# Designing a minibinder against venom allergen 4

The target is venom allergen 4 from Solenopsis geminata.

Target sequence: VDIKELKIMNRILEKCIRTVPKGENDPINPLKNVNVLYCAFSKRGIFTPKGVNTKQYINYCEKTIINPADIKQCKKLISKCIKKVYDRPGPIIERSKNLLSCVLKKGVLELTVYGKKK

Starting binder sequence: SEANETVRDLIDLMREMVSEPSVNKEIVKNVLATALQVLRPYLMEADVDLIREVARLAKQLREKMGGGDAEIRDLVRMIVEVARQR

A model of the two together, with the target as the first chain:
């Protein structure tokens, strides 16, 4: 985990939560909202108009996860989503949002400090 | 030490949240959960004053959020309990 990165990302997430248009079917948890996450990773420079920096995105697991085994699982699940949905042809924005949707569906958020712990 | 550096970074993060005019409740919960997860492995290695500051800031975040959220109350209770072990 990188607490300094969490500080930066939390600032970005607050901005994105306020600025992304609200929809009726949006998740209650804004950190599960694909548009919020797209905004945040775009502001952080990992998602760009030329596409997702996939190596940086996979390695971002190290910034948000404390447990080393969960870091490894996070990287594996993101890599799987890249192959499954991101590497398909199509507009970059659509592919990037489909990547985020796949990552959320596989439960990656729950491996991170942004997931609920008991 | 690495323990003190990590706990100081956590304190800086929590202080910034306390000072913000408004913060999202889900982000506050995540920072409190992070605080708890960081505190446990460093409890005996970090300076006691830093451990106590984390607990103080957690209580401030609870007050800032109005005290009505059960998850925030539970997280703060657990942080204070861990910190009292020092």

All structures and binding outcomes here come from computation, and none has been measured.

## Trial 1

Q: In the starting binder, our first template, Leu10 on helix 1 grazes target Ile3, and Glu26 on helix 2 rests against target Pro30. Can I order p.Leu10Asp+p.Glu26Thr without expecting to lose binding?

A: No, predicted binding drops sharply, and no reliable complex emerges. A charge in place of leucine may disturb the helix's packing, but neither replacement is tested alone.

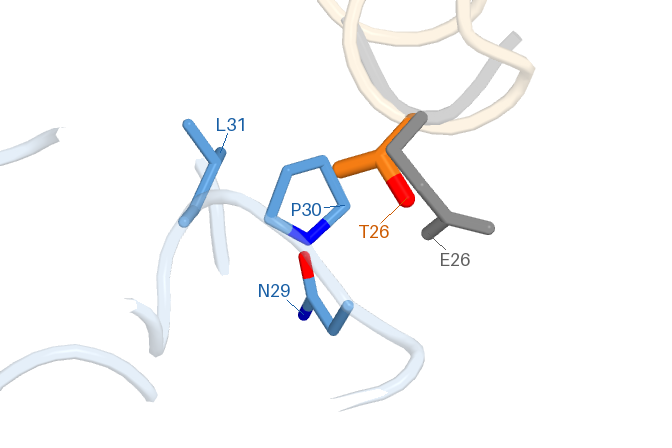
The p.Glu26Thr site, with the old side chain gray, the new one orange, and target Asn29, Pro30 and Leu31 blue. Each close-up shows one of several predicted models, with close polar atoms joined by dashes; a bond that most other predictions lack is treated as absent in the text.

## Trial 2

Q: Binder Asp9 on helix 1 touches target Ile3 and Lys4, while Glu26 meets target Pro30. Could you check whether p.Asp9Trp+p.Glu26His gives the target a stronger partner?

A: No, a far weaker one is predicted, with no dependable placement on the target. Either replacement could be responsible, and the template stays.

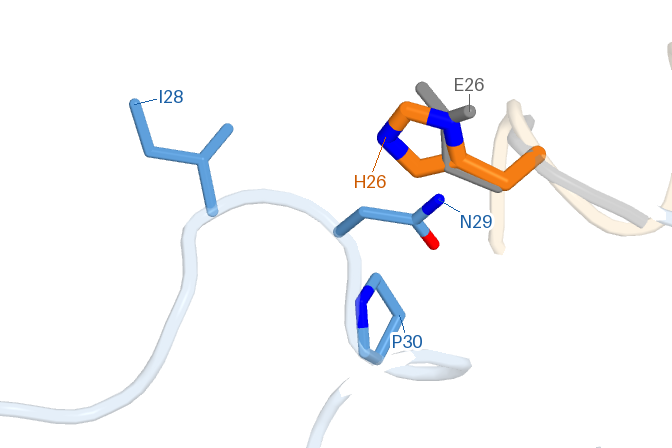
The p.Glu26His site with target Ile28, Asn29 and Pro30.

## Trial 3

Q: Now p.Glu26His alone changes the binder residue beside target Pro30. Which is predicted to bind more tightly, variant or template?

A: The variant, which becomes the template. His26 touches target Ile28 as well as Pro30, so a ring may suit this nonpolar patch better than a carboxylate. That points to Trp9 as the problem in trial 2.

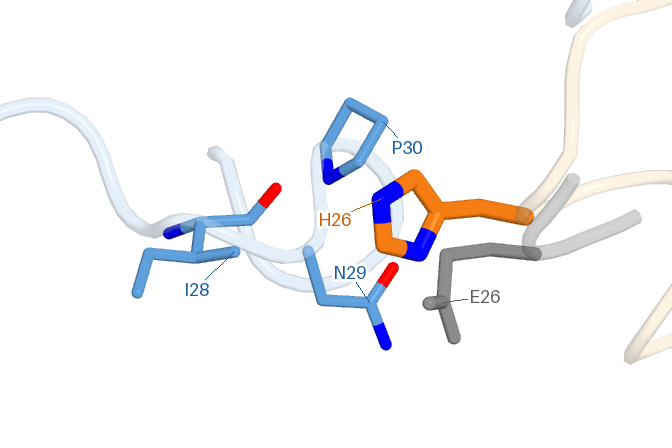
The p.Glu26His replacement near target Ile28, Asn29 and Pro30.

## Trial 4

Q: On binder helix 2, Gln37 touches target Val113 and hydrogen-bonds to the backbone of target Lys116, while Arg40 bonds to that of target Lys118. Briefly: p.Gln37Lys+p.Arg40Gln and binding?

A: The pair is predicted to impair it. Lys37 finds the target backbone at Thr112 and Gly115, but Gln40 makes no lasting contact. Losing arginine's reach may contribute.

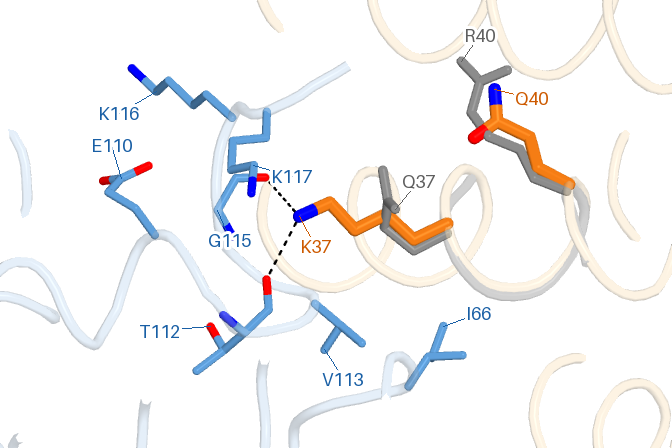
The p.Gln37Lys+p.Arg40Gln sites with target Thr112, Val113, Gly115, Lys116 and Lys117.

## Trial 5

Q: Binder loop residue Asn24 hydrogen-bonds through its backbone to target Glu14, and Gln37 contacts target Val113 and Lys116. Would you call p.Asn24His+p.Gln37Lys a gain or a loss?

A: Seemingly a large loss in predicted binding. The complex is too uncertain for contacts to explain it, though Lys37 has now appeared in two unfavorable pairs.

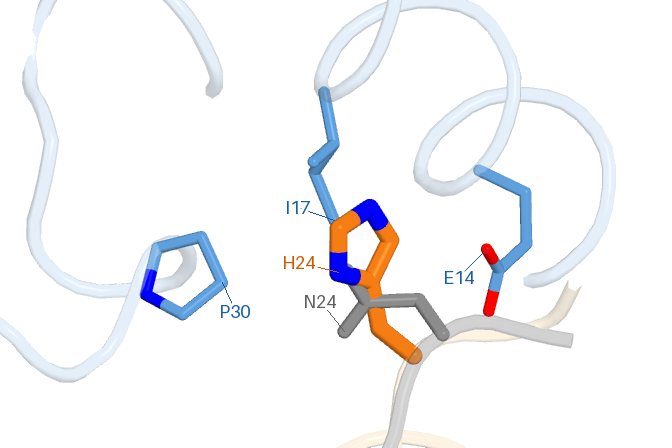
The p.Asn24His site with target Glu14, Ile17 and Pro30.

## Trial 6

Q: Binder Asp9 lies against target Ile3 and Lys4, and Ala33 on helix 2 against target Tyr114. Up, down, or flat: predicted binding after p.Asp9Val+p.Ala33Ile?

A: Far down, without a trustworthy bound structure. Both new side chains branch next to the backbone, which helices tend to disfavor, but their effects are not separated here.

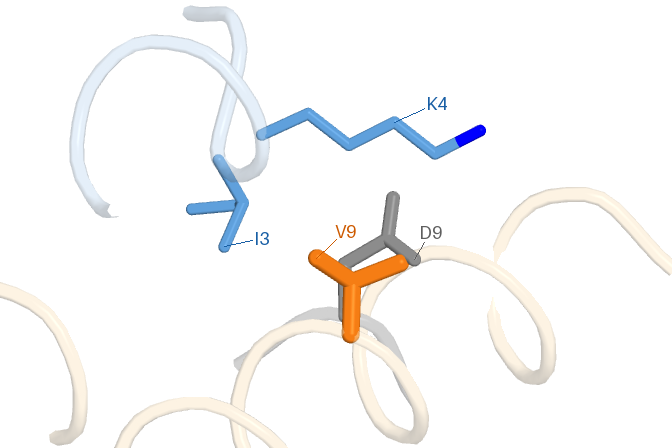
The p.Asp9Val site with target Ile3 and Lys4.

## Trial 7

Q: Binder Asn24 leans on target Glu14 as well as bonding to it. Can I order p.Asn24His alone without worrying about binding?

A: No, binding is expected to drop. His24 keeps the backbone bond and touches target Ile17, but binder Leu13 loses target Ile3 and binder Ala33 loses target Tyr114. The larger residue may shift how this template sits.

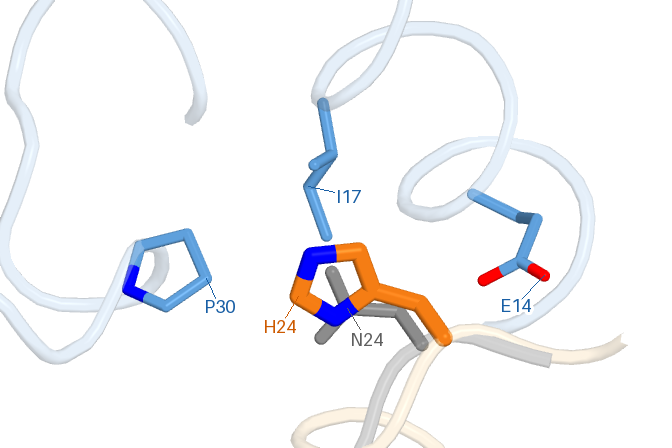
The p.Asn24His replacement near target Glu14, Ile17 and Pro30.

## Trial 8

Q: Binder Glu16 on helix 1 forms salt bridges with target Lys7 and Arg11, and Gln37 bonds to the target backbone at Lys116. Could you check whether p.Glu16Asp+p.Gln37Asn makes a stronger partner?

A: Yes, a stronger one is predicted, and both replacements join the template. Asp16 keeps the salt bridges, while Asn37 hydrogen-bonds to the target backbone at Val113 and Gly115. The shorter amide may fit this loop better, although credit cannot be divided.

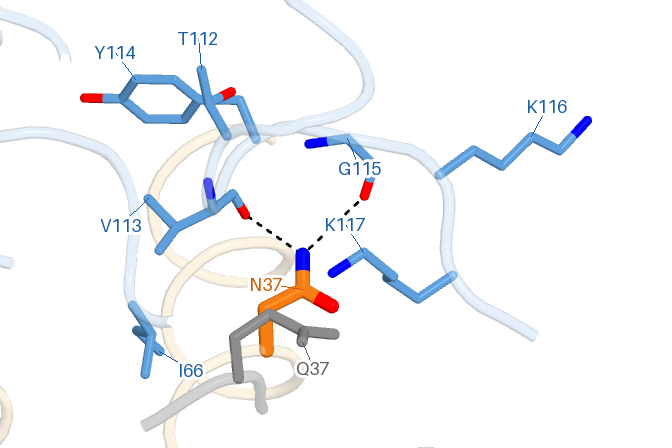
The p.Gln37Asn site with target Val113, Gly115, Lys116 and Lys117.

## Trial 9

Q: Binder Asp49 on helix 3 has no persistent target contact. Compare p.Asp49Ser with the template: which is modelled to bind more tightly?

A: Neither; they look equivalent, so the template stays. Ser49 also sits clear of the target, which probably explains why removing the charge matters little.

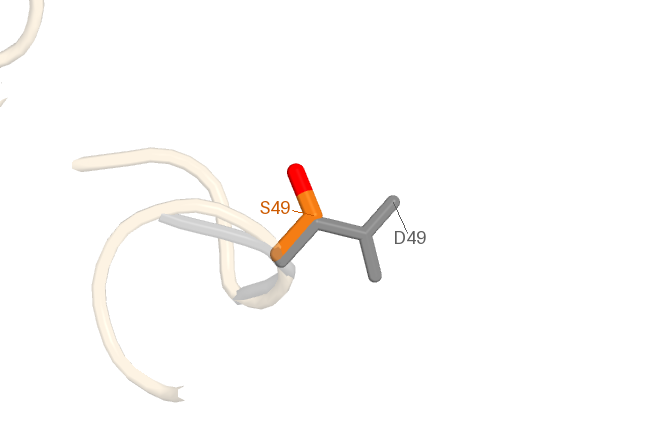
The p.Asp49Ser site, with no target residue near enough to draw.

## Trial 10

Q: Binder Thr34 on helix 2 touches target Val113, and their backbones share a hydrogen bond. Briefly: p.Thr34Ile and binding?

A: Essentially no predicted effect, and Thr34 stays. Ile34 nestles against target Leu6, Val113 and Tyr114 but lacks the backbone bond. Added nonpolar contact may simply offset that loss.

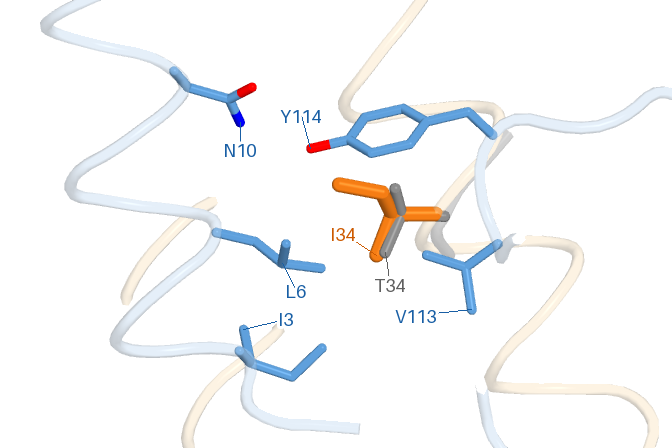
The p.Thr34Ile site with target Leu6, Val113 and Tyr114.

## Trial 11

Q: Binder Asn24 meets target Glu14, and Pro41 on helix 2 meets target Ile66. In your view, is p.Asn24His+p.Pro41Tyr a gain or a loss?

A: Seemingly a slight gain in predicted binding, and both are carried forward. His24 keeps the backbone bond and touches target Glu14 and Ile17. Tyr41 spans target Ile66 and Asn67, and binder Tyr42 now reaches that isoleucine too. Since His24 alone hurt an earlier template, its effect may depend on the surrounding sequence.

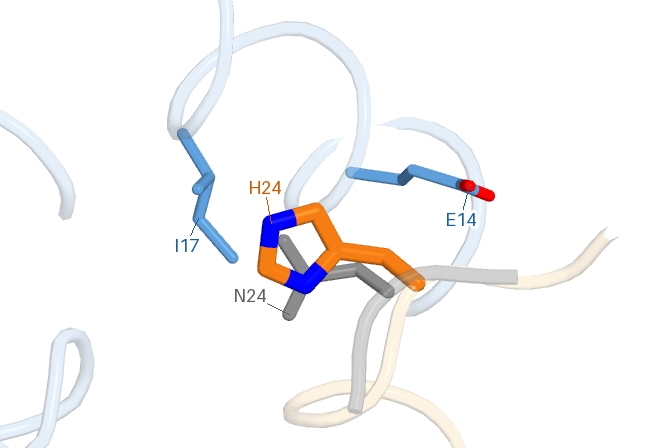
The p.Asn24His site with target Glu14 and Ile17.

## Trial 12

Q: Binder Thr34 still sits against target Val113, bonded backbone to backbone. Up, down, or flat: computed binding after p.Thr34Tyr?

A: Steeply down. Tyr34 reaches target Leu6, Thr64 and Thr112, but the backbone bond disappears and binder Asn30 loses target Tyr114. Isoleucine gave up that bond harmlessly, so the ring's bulk is the likelier cause.

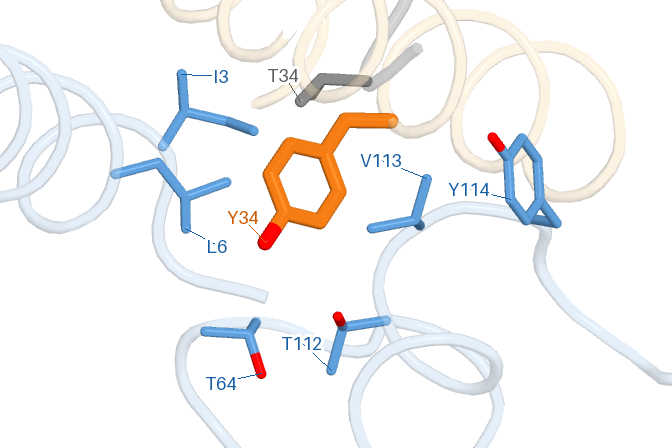
The p.Thr34Tyr site with target Leu6, Thr64, Thr112 and Val113.

## Trial 13

Q: Binder Tyr41 covers target Ile66 and Asn67. Can I order p.Tyr41Thr without sacrificing binding?

A: Yes, binding is predicted to hold steady, though the template keeps tyrosine. Thr41 still touches target Ile66, suggesting that the ring and its contact with target Asn67 are dispensable.

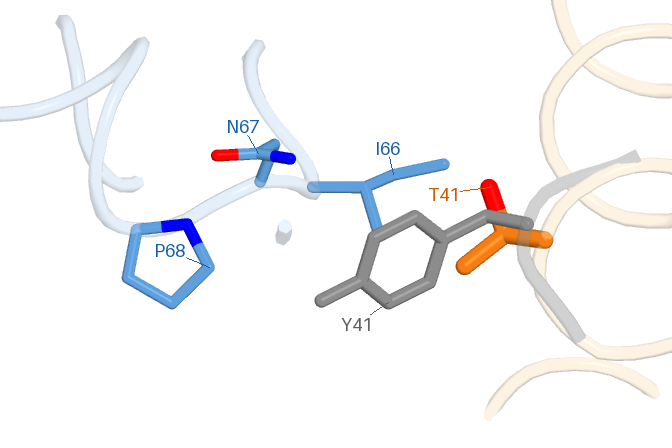
The p.Tyr41Thr site with target Ile66, Asn67 and Pro68.

## Trial 14

Q: Binder Asp74 on helix 4 makes no regular contact with the target. Could you check whether p.Asp74Glu yields a stronger partner?

A: No, an equivalent one is predicted, and it is not adopted. Glu74 keeps the charge, and its extra length apparently remains too little to engage the target.

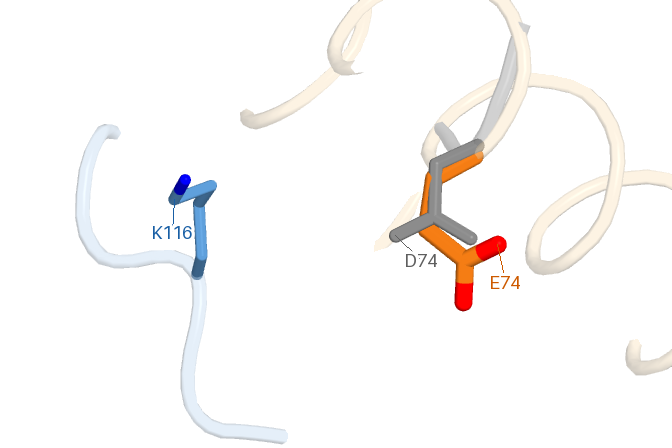
The p.Asp74Glu site with target Lys116.

## Trial 15

Q: On binder helix 2, His26 touches target Pro30 and Asn30 touches target Tyr114. Which is expected to bind more tightly, p.His26Ile+p.Asn30Trp or the template?

A: Neither, so the template stands. Ile26 retains target Pro30, and Trp30 spreads across target Asn10, Leu13, Ile17, Leu31 and Tyr114. Binder His24, however, loses its backbone bond and its contact with target Ile17, perhaps cancelling any benefit.

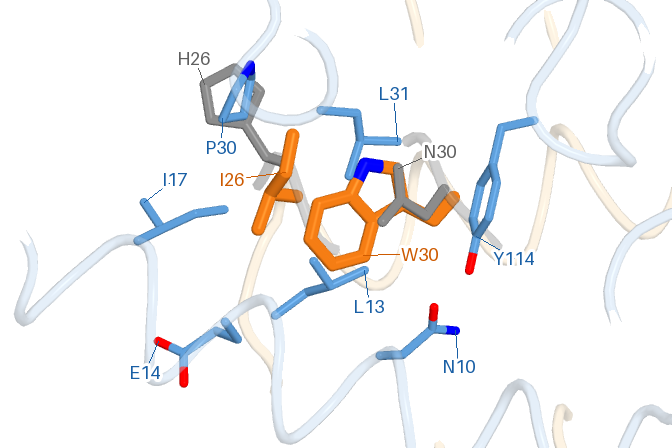
The p.His26Ile+p.Asn30Trp sites with target Asn10, Leu13, Ile17, Pro30, Leu31 and Tyr114.

## Trial 16

Q: Binder Asp9 adjoins target Ile3 and Lys4, and Ala33 adjoins target Tyr114. Briefly: p.Asp9Val+p.Ala33Tyr and binding?

A: No appreciable effect is predicted, and neither is kept. Val9 preserves aspartate's contacts, while Tyr33 adds target Lys116. Valine's acceptance casts suspicion on Ile33 in trial 6, although the template has since changed.

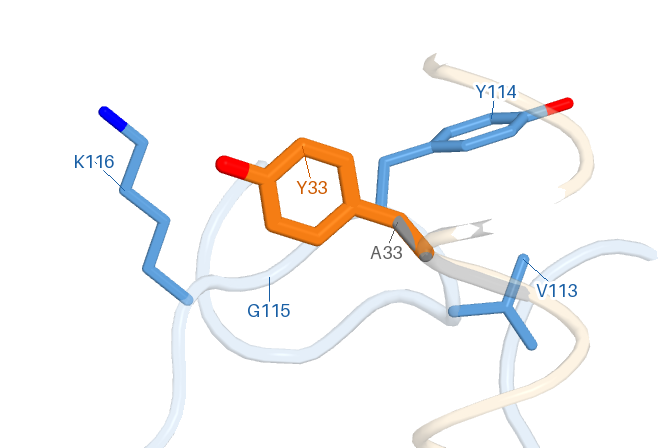
The p.Ala33Tyr site with target Val113, Tyr114, Gly115 and Lys116.

## Trial 17

Q: Binder Ile27 on helix 2 presses against target Asn10, Leu13 and Glu14, and Asn30 against target Tyr114. Would you kindly judge p.Ile27Asn+p.Asn30Met: gain or loss?

A: Seemingly a wash for predicted binding, leaving the template unchanged. Asn27 only brushes the target, but Met30 reaches isoleucine's former partners along with target Leu31 and Tyr114. Flexible, nonpolar methionine may be compensating.

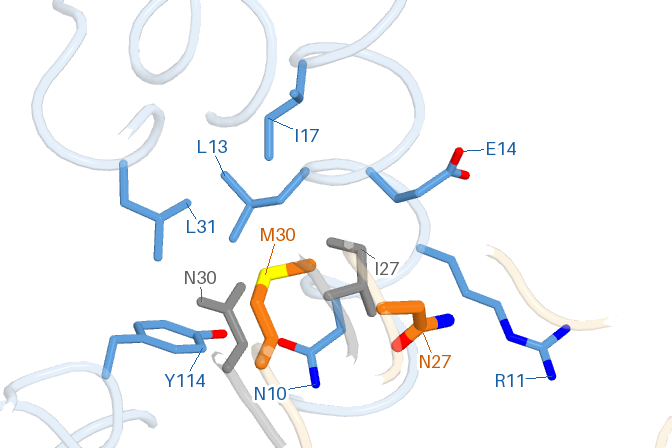
The p.Ile27Asn+p.Asn30Met sites with target Asn10, Leu13, Glu14, Leu31 and Tyr114.

## Trial 18

Q: Binder Asn30 contacts target Tyr114, and Asn37 bonds to the target backbone at Val113 and Gly115. Up, down, or flat: modelled binding after p.Asn30Lys+p.Asn37Gln?

A: Flat, so both asparagines stay. Gln37 touches target Gly115 without those bonds. Lys30 hydrogen-bonds to target Asn10 and lies along target Leu31 and Val113, possibly making up the difference.

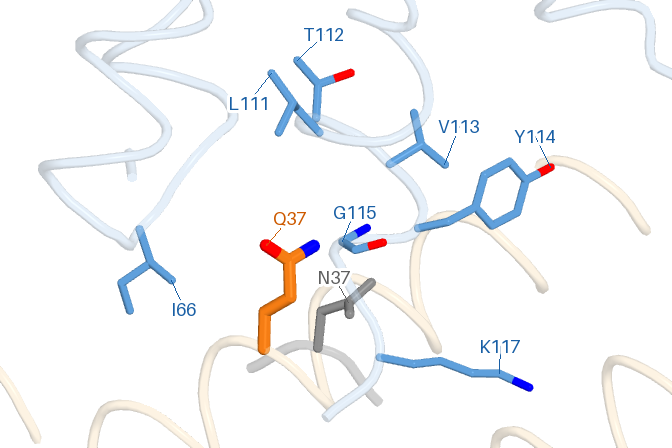
The p.Asn37Gln site with target Val113, Tyr114, Gly115 and Lys117.

## Trial 19

Q: Binder Asp16 forms a salt bridge with target Lys7, while binder loop residue Glu20 has no stable target partner. Can I order p.Asp16Gln+p.Glu20Asp without losing binding?

A: Yes, binding is expected to hold steady, though the pair is not adopted. Gln16 hydrogen-bonds to target Lys7 and Asp20 stays unengaged, so a neutral polar residue may suffice at position 16.

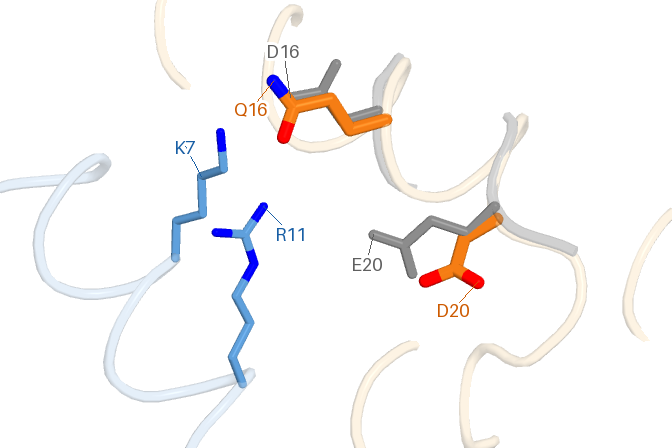
The p.Asp16Gln+p.Glu20Asp sites with target Lys7 and Arg11.

## The resulting design

The best design is the template from trial 11, carrying p.Glu16Asp+p.Asn24His+p.Glu26His+p.Gln37Asn+p.Pro41Tyr. It is predicted to bind far better than the starting binder, with a confidently modelled interface.

Final sequence: SEANETVRDLIDLMRDMVSEPSVHKHIVKNVLATALNVLRYYLMEADVDLIREVARLAKQLREKMGGGDAEIRDLVRMIVEVARQR

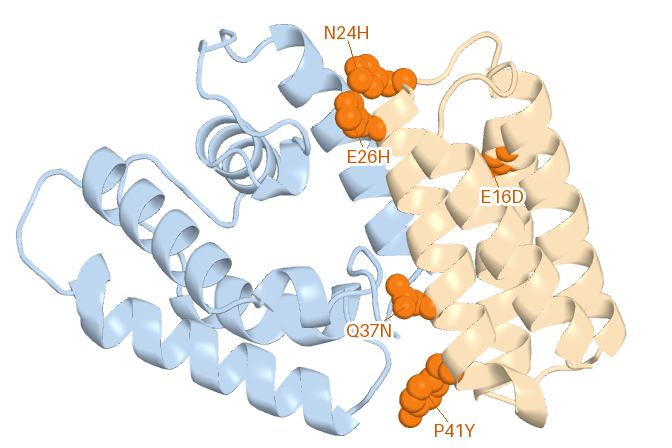
The whole final complex, with the target pale blue, the binder pale orange, and side chains that differ from the start as orange spheres.

## What this target wants

Along the target's first helix, the predictions favor nonpolar contact from binder Leu13 near target Ile3, and an acidic or polar residue at binder position 16 facing target Lys7. The patch around target Leu13 appears to want hydrophobic cover, supplied by binder Ile27 or possibly by a long side chain at position 30. Nearby, binder position 24 offers its backbone to target Glu14, and histidine is favored over glutamate at position 26, beside target Pro30.

Against the target loop from Val113 to Lys117, the favored binder has a compact threonine or isoleucine at 34, an amide at 37 and arginine at 40, with Asn37 and Arg40 bonding to the target backbone. Tyrosine or threonine at binder position 41 serves to cover target Ile66.

The predictions argue against binder Tyr34 and probably Trp9. Binder Asp10, Thr26, Ile33, Lys37 and Gln40 deserve caution, though each appears only in paired replacements, and His24 seems to depend on context. Larger side chains at 30 and 33 add contacts without a predicted gain in the pairs tried, and replacements away from the interface, at 49 and 74, change little.